Substitutions in a minibinder against an MD-2-related lipid-recognition protein

The target was an MD-2-related lipid-recognition domain-containing protein from Pleocyemata, possibly a single domain of it.

Target sequence: MRILLFLLLASYVSATVFQDCGSVGSDVTFIVEGCDVPPCLLQRGTIIPTIIDFIPSANSDTLTNAITGNLGGIDVPWPGMDPDACHFTTCPITAGTKTHWEMPVEILAEYPEISTVVTFKLLDSSGASQSCILMPVTLV

The site comprised strands and loops, including the stretch from Asn70 to Pro83, the segment from Glu106 to Val117, and a patch around Gln19 and Pro136. The binder was a 65-residue, three-helix design.

Starting sequence: QPEFTDDYLENYGREVQEETSLEENLENLIKLVEAVAKSGKLHPKNKEEFLKAYLELREKIKKEQ

Co-folded model of the target and the binder:
Amino acid sequence: MRILLFLLLASYVSATVFQDCGSVGSDVTFIVEGCDVPPCLLQRGTIIPTIIDFIPSANSDTLTNAITGNLGGIDVPWPGMDPDACHFTTCPITAGTKTHWEMPVEILAEYPEISTVVTFKLLDSSGASQSCILMPVTLV
Amino acid sequence: QPEFTDDYLENYGREVQEETSLEENLENLIKLVEAVAKSGKLHPKNKEEFLKAYLELREKIKKEQ
Repeated sequence: MRILLFLLLASYVSATVFQDCGSVGSDVTFIVEGCDVPPCLLQRGTIIPTIIDFIPSANSDTLTNAITGNLGGIDVPWPGMDPDACHFTTCPITAGTKTHWEMPVEILAEYPEISTVVTFKLLDSSGASQSCILMPVTLV
Repeated sequence: QPEFTDDYLENYGREVQEETSLEENLENLIKLVEAVAKSGKLHPKNKEEFLKAYLELREKIKKEQ
């Protein structure tokens, strides 16, 4: 009964709906805490936990965060992004073995209000997007 | 619930861009970078990409004028 209760509580943390933009990895899932259906409203002055799970299609000693928002047709990197995704998962990644990536995204209180489409890519050592996620956001 | 297809996300991006001028987009880019830089959280590896985005947006504004 207690194990079943934990599973029910865990099921309230549902995956965020997103558009795949060409992931070469498989079984990609995406969670933005507090967001079920985009546009995700990201509160300024908070830290938003984000999770990507995927199964790599190739071995890689490295993994790179490439997180961008579109402003006026130009892809702008998230300025606070740590480009080394190995800080948020275990590297090397192994083909066929599920990879769990978890990163806090800090939304600074000083940020302007922006509505855009954000792209979350995890790039392997060949430059391939193991995961590629499009999601609308609004900074509030 | 909205149906998430390639058409939906493409249309959403277009509608957002049409509501915000290129000048407002440039102002937002500057504010974003300034906020992160003042907090000491601007990652050095991102600087070149910011400069590139800034120059491209400035060029788009020139062409629109």

All structures and binding outcomes here were predictions, with no measurements behind them. Each mutant was made from, and compared with, the best design so far, called the incumbent.

(1) Q17N, in helix 1, was predicted to come out level with the incumbent. The binder's Gln17 hydrogen-bonded to target Asn70, whereas the shorter asparagine only grazed Asn70, Gly72 and Gly73, suggesting that the bond was dispensable. Binder Phe4 also shifted from target Val37 toward Phe18, Gln19 and Pro136.

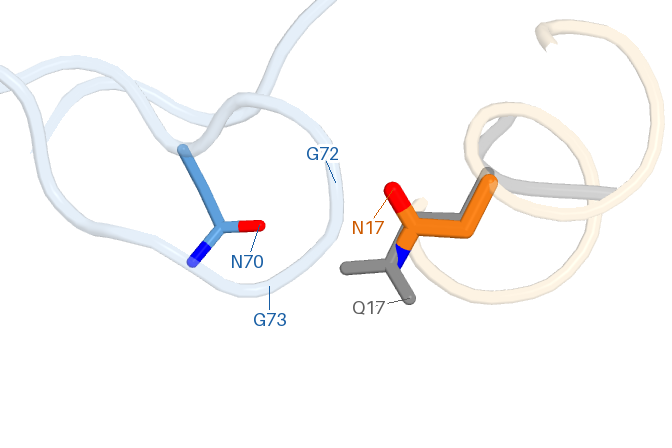
Q17N beside target Asn70, Gly72 and Gly73, with the old side chain gray, the new one orange and target residues blue. Dashes in these pictures mark polar contacts in a single prediction; a bond that most other predictions lack is treated as absent in the text.

(2) Editing helix 2 by L32N made predicted binding far weaker. The binder's Leu32 had packed against target Tyr111, and with asparagine no reliable complex was obtained. A polar amide probably suited this nonpolar surface poorly.

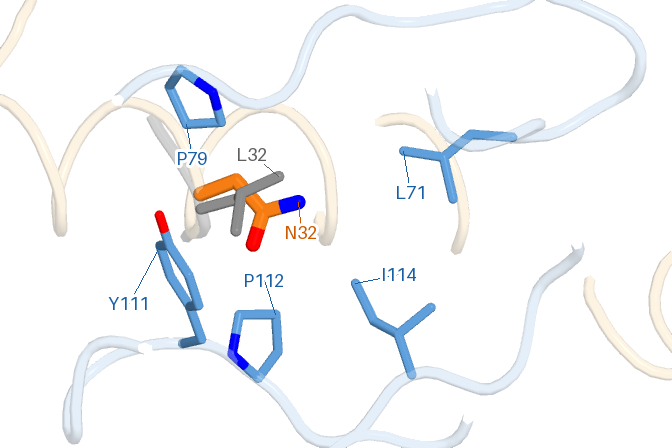
L32N with target Leu71, Pro79, Tyr111, Pro112 and Ile114.

(3) For D7N, in the N-terminal loop, expected binding was on par with the incumbent's. Neither side chain made a stable contact with the target, consistent with the charge mattering little.

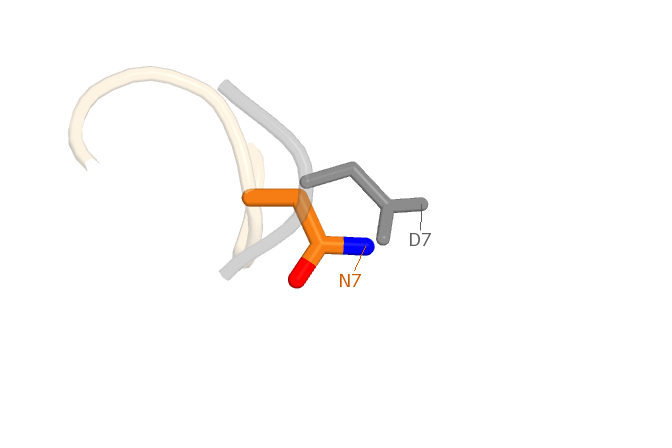
D7N, with no target residue close enough to be drawn.

(4) The helix 3 mutant E56I was modelled as an equally effective binder. Isoleucine lay against target Ile74, as glutamate had, while binder Lys60 lost its packing there. The extra hydrophobicity brought no apparent net benefit.

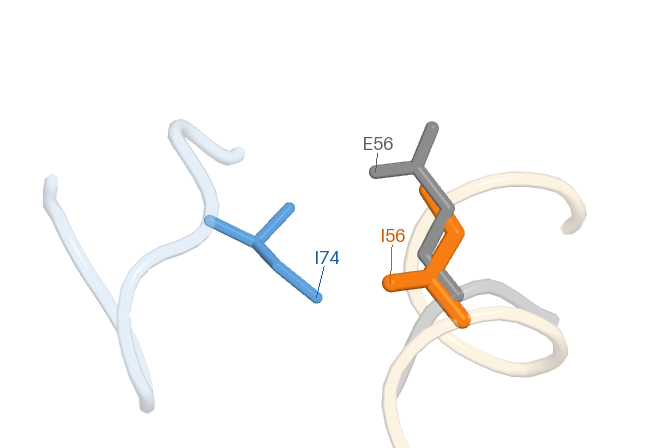
E56I with target Ile74.

(5) L42M, in the loop between helices 2 and 3, was likely on par with the incumbent. Both residues rested on target Pro79, which evidently accepted either nonpolar chain.

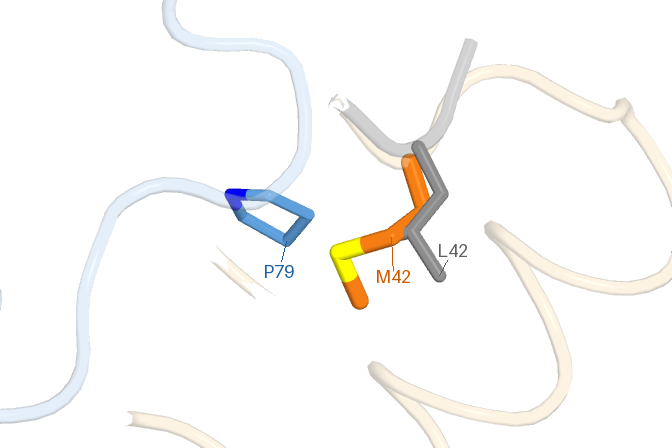
L42M with target Pro79.

(6) With L32A in helix 2 and K60Y in helix 3, predicted binding deteriorated sharply. No dependable binding arrangement remained. In the incumbent, Leu32 met target Tyr111, and Lys60 contacted target Ile74 and hydrogen-bonded to the Gly72 backbone. The effects were inseparable, although mutant 2 made the loss of leucine a plausible cause.

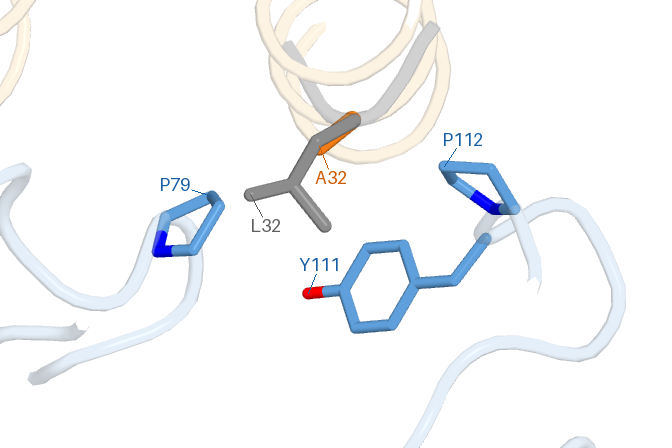
L32A with target Pro79, Tyr111 and Pro112.

(7) D6L in the N-terminal loop, with Q17A in helix 1, was predicted to come out even with the incumbent. Leucine packed on target Gln19, which aspartate had only brushed, while alanine gave up the bond to target Asn70. Either both changes mattered little or they cancelled.

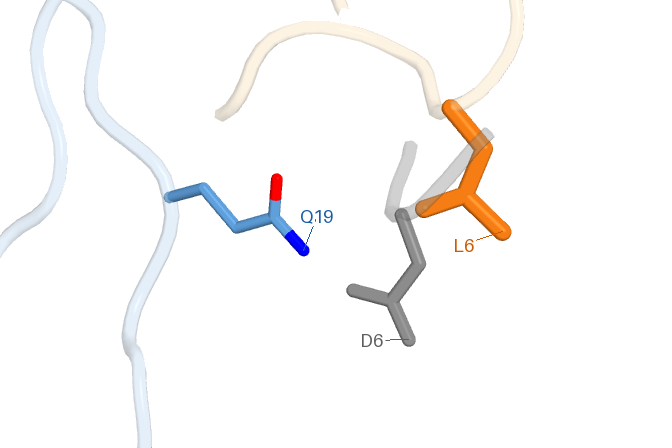
D6L with target Gln19.

(8) Editing helix 1 by G13Q strengthened predicted binding, and this mutant became the incumbent. Glycine had scarcely reached target Val117, whereas glutamine packed against it, probably filling a gap; glutamine also favors helices more than glycine does. Binder Phe4 shifted as in mutant 1, where that movement had brought no gain.

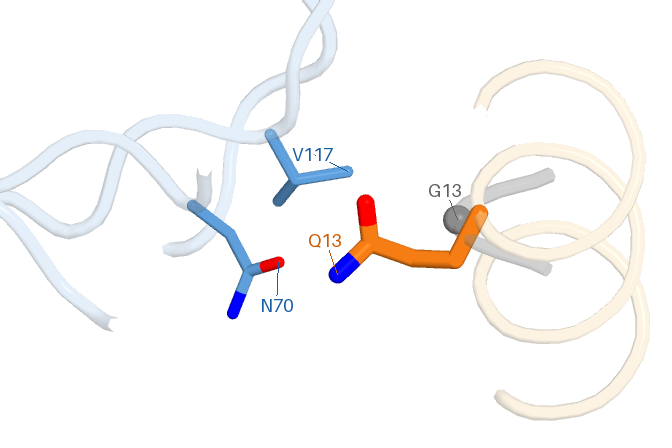
G13Q with target Asn70 and Val117.

(9) For L29H in helix 2 with L42V in the following loop, expected binding was far weaker than the incumbent's. Histidine kept leucine's contact with target Val76, but placed a polar ring against a hydrophobic side chain. The shorter valine nearly lost target Pro79, and binder Lys60 no longer packed on target Ile74. Either substitution could have been responsible.

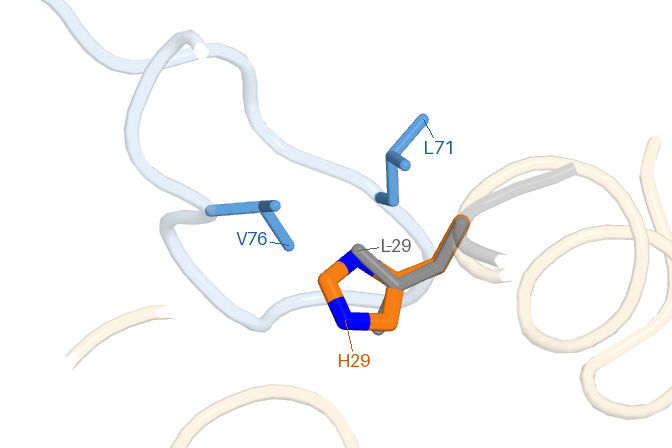
L29H with target Leu71 and Val76.

(10) The mutant pairing Q17R in helix 1 with A53S in helix 3 was modelled as an equally effective binder. Arginine found no lasting partner, where glutamine had lain loosely near target Asn70. Serine packed on target Val76, which alanine had only skimmed, and binder Tyr12 gained a hydrogen bond to target Thr138, without evident net benefit.

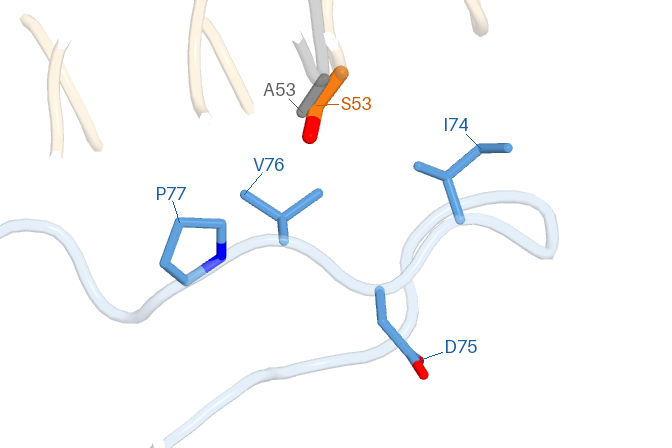
A53S with target Ile74, Asp75, Val76 and Pro77.

(11) L22I in helix 2 with K60R in helix 3 was likely a poorer binder than the incumbent. Arginine preserved lysine's contacts with target Gly72 and Ile74, but isoleucine largely lost leucine's packing on Gly72. Its branching near the backbone may have spoiled the fit, though neither substitution was tried alone. A backbone hydrogen bond gained between binder His43 and target Pro79 did not compensate.

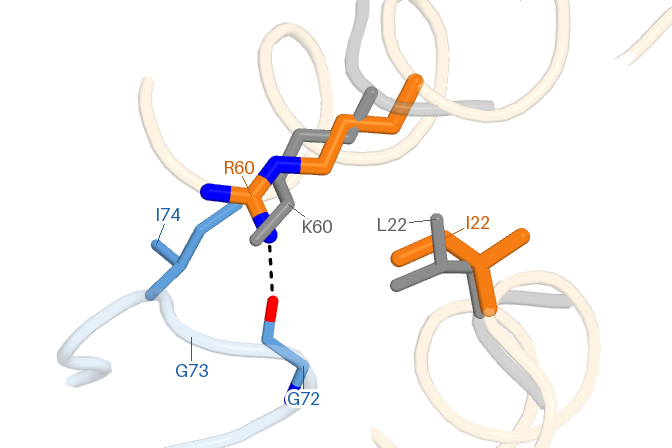
L22I and K60R with target Gly72, Gly73 and Ile74.

(12) With Q17W in helix 1, predicted binding held steady. Tryptophan replaced glutamine's faint contacts with a hydrogen bond to target Asn70 and packing on Gly73. Binder Tyr8 and Tyr12 also gained hydrogen bonds, to the target's Pro38 backbone and Thr138 respectively. Added contacts evidently did not guarantee improvement at this tolerant position.

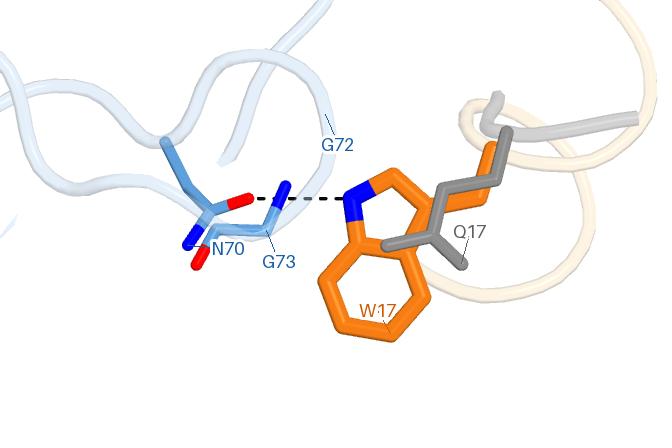
Q17W with target Asn70, Gly72 and Gly73.

(13) F50Y, in helix 3, was predicted to come out ahead of the incumbent and replaced it. Phenylalanine had packed on target Val76, Pro77 and Pro79. Tyrosine kept the Val76 and Pro77 contacts and hydrogen-bonded to the backbone of Pro77 and Trp78, so its hydroxyl probably satisfied polar groups within an otherwise nonpolar patch. Binder Leu29 and Asn46 gained packing on target Leu71 and Pro77 respectively, while binder Val36 lost target Tyr111.

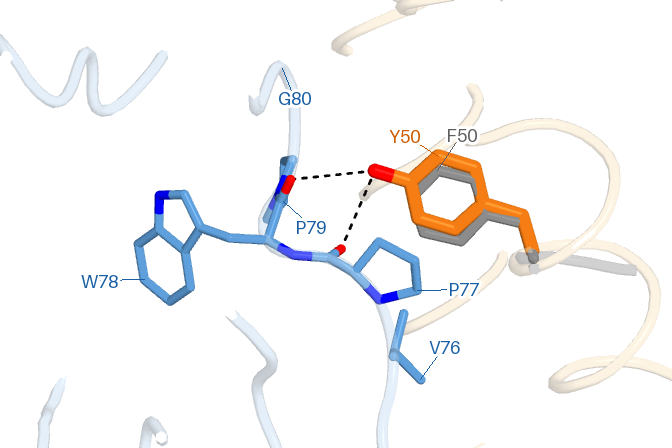
F50Y with target Val76, Pro77, Trp78, Pro79 and Gly80.

(14) Editing helix 1 by Y8W and L9A strengthened predicted binding, and both were carried forward. Tyrosine had made only glancing contacts, whereas tryptophan packed on target Phe18, Gln19, Pro38 and Pro136. Alanine lost leucine's contact with target Val117, kept Leu134 and Pro136, and added Gln19. The backbone at both positions hydrogen-bonded to Gln19, as did binder Glu10. A larger ring beside a smaller neighbor may have seated the helix better, but neither could be credited alone.

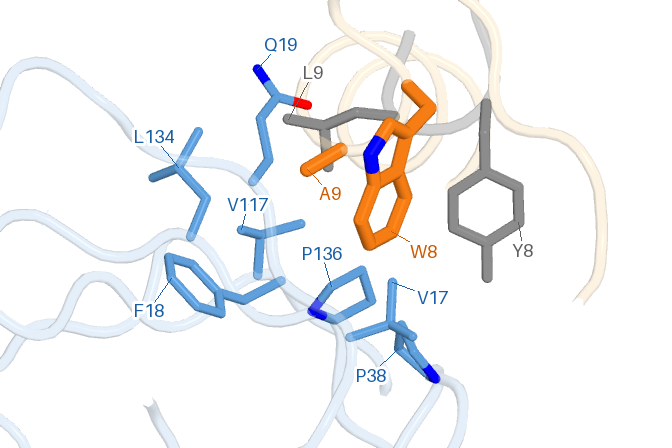
Y8W and L9A with target Val17, Phe18, Gln19, Pro38, Val117, Leu134 and Pro136.

(15) For D7I in the N-terminal loop with K31Y in helix 2, expected binding was weaker than the incumbent's. Position 7 stayed marginally near target Gln19, and position 31 stayed against target Pro112. Binder Phe4 lost target Val37, while the backbone of binder Asp6 gained a bond to Gln19. These changes did not clearly explain the decline.

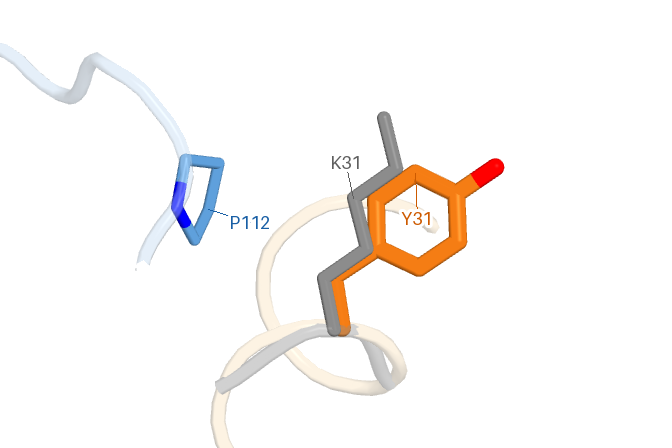
K31Y with target Pro112.

(16) The mutant combining L32Y in helix 2 with A53I in helix 3 was modelled as a far weaker binder. Leucine had nestled among target Pro79, Tyr111, Pro112 and Ile114; tyrosine lost Pro79 and Ile114 and reached Val76. Isoleucine packed on target Ile74 and Val76, which alanine had hardly met. Despite some gains elsewhere, binder Asn25 lost target Leu71 and Gly72. Either enlarged side chain may have wedged the surfaces apart.

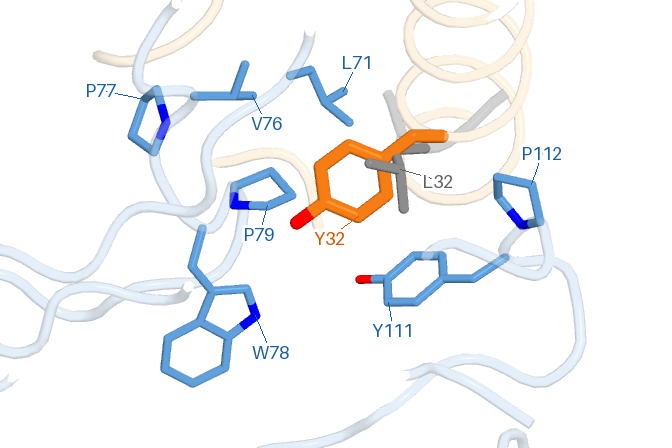
L32Y with target Leu71, Val76, Pro77, Trp78, Pro79, Tyr111 and Pro112.

(17) H43R, in the loop before helix 3, was likely on par with the incumbent. Arginine kept histidine's packing on target Pro83 and hydrogen-bonded to the Met81 backbone. Binder Asn46 lost its own bond there, and binder Lys41 and Lys45 lost packing, suggesting an even exchange.

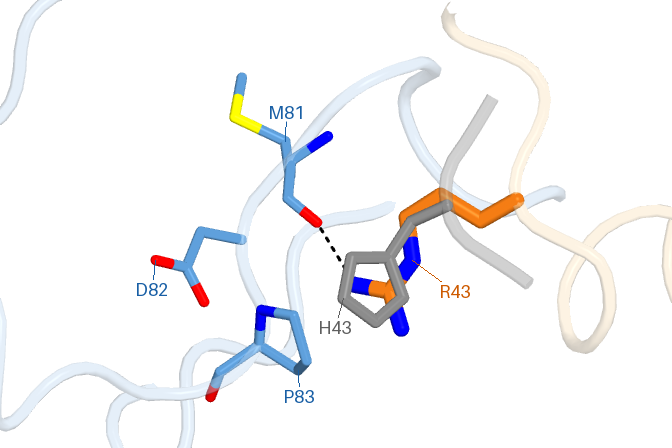
H43R with target Met81, Asp82 and Pro83.

(18) With K31T in helix 2, predicted binding held steady. Threonine contacted target Pro112 as lysine had, so neither length nor charge appeared necessary.

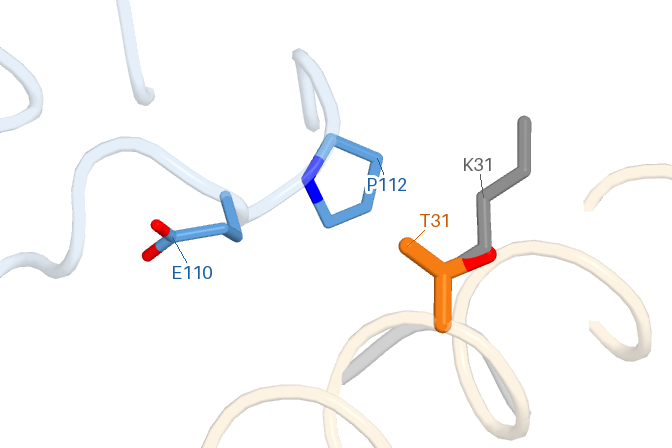
K31T with target Glu110 and Pro112.

The best design was mutant 14, carrying Y8W, L9A, G13Q and F50Y. It was predicted to bind far better than the starting design, with a confidently modelled interface.

Final sequence: QPEFTDDWAENYQREVQEETSLEENLENLIKLVEAVAKSGKLHPKNKEEYLKAYLELREKIKKEQ

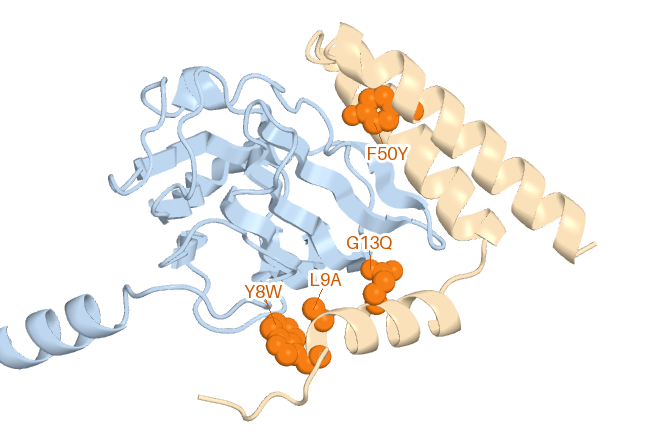
The final complex, with the target pale blue, the binder pale orange and side chains differing from the start as orange spheres.

The predictions favored a snug, largely nonpolar interface supported by hydrogen bonds to the target's backbone. In helix 1, they favored Trp8 with a small Ala9 against the target's Gln19 and Pro136 patch, and Gln13 against target Val117; in the final model, Gln13 also hydrogen-bonded to target Asn70 and the Val117 backbone. In helix 3, they favored Tyr50, with a ring for target Val76 and Pro77 and a hydroxyl for the nearby backbone.

In helix 2, they favored leucine at position 32 beside target Tyr111. Every mutant with a polar, smaller or larger residue there fared far worse, although only asparagine was tried alone. Results from paired substitutions also argued for keeping binder Leu22, Leu29, Lys60 and a leucine or methionine at position 42, and for caution with bulky hydrophobic or aromatic residues at 7, 31 and 53. Binder position 17 accepted varied chemistry, and the substitutions tried at 6, 43 and 56 offered no predicted advantage.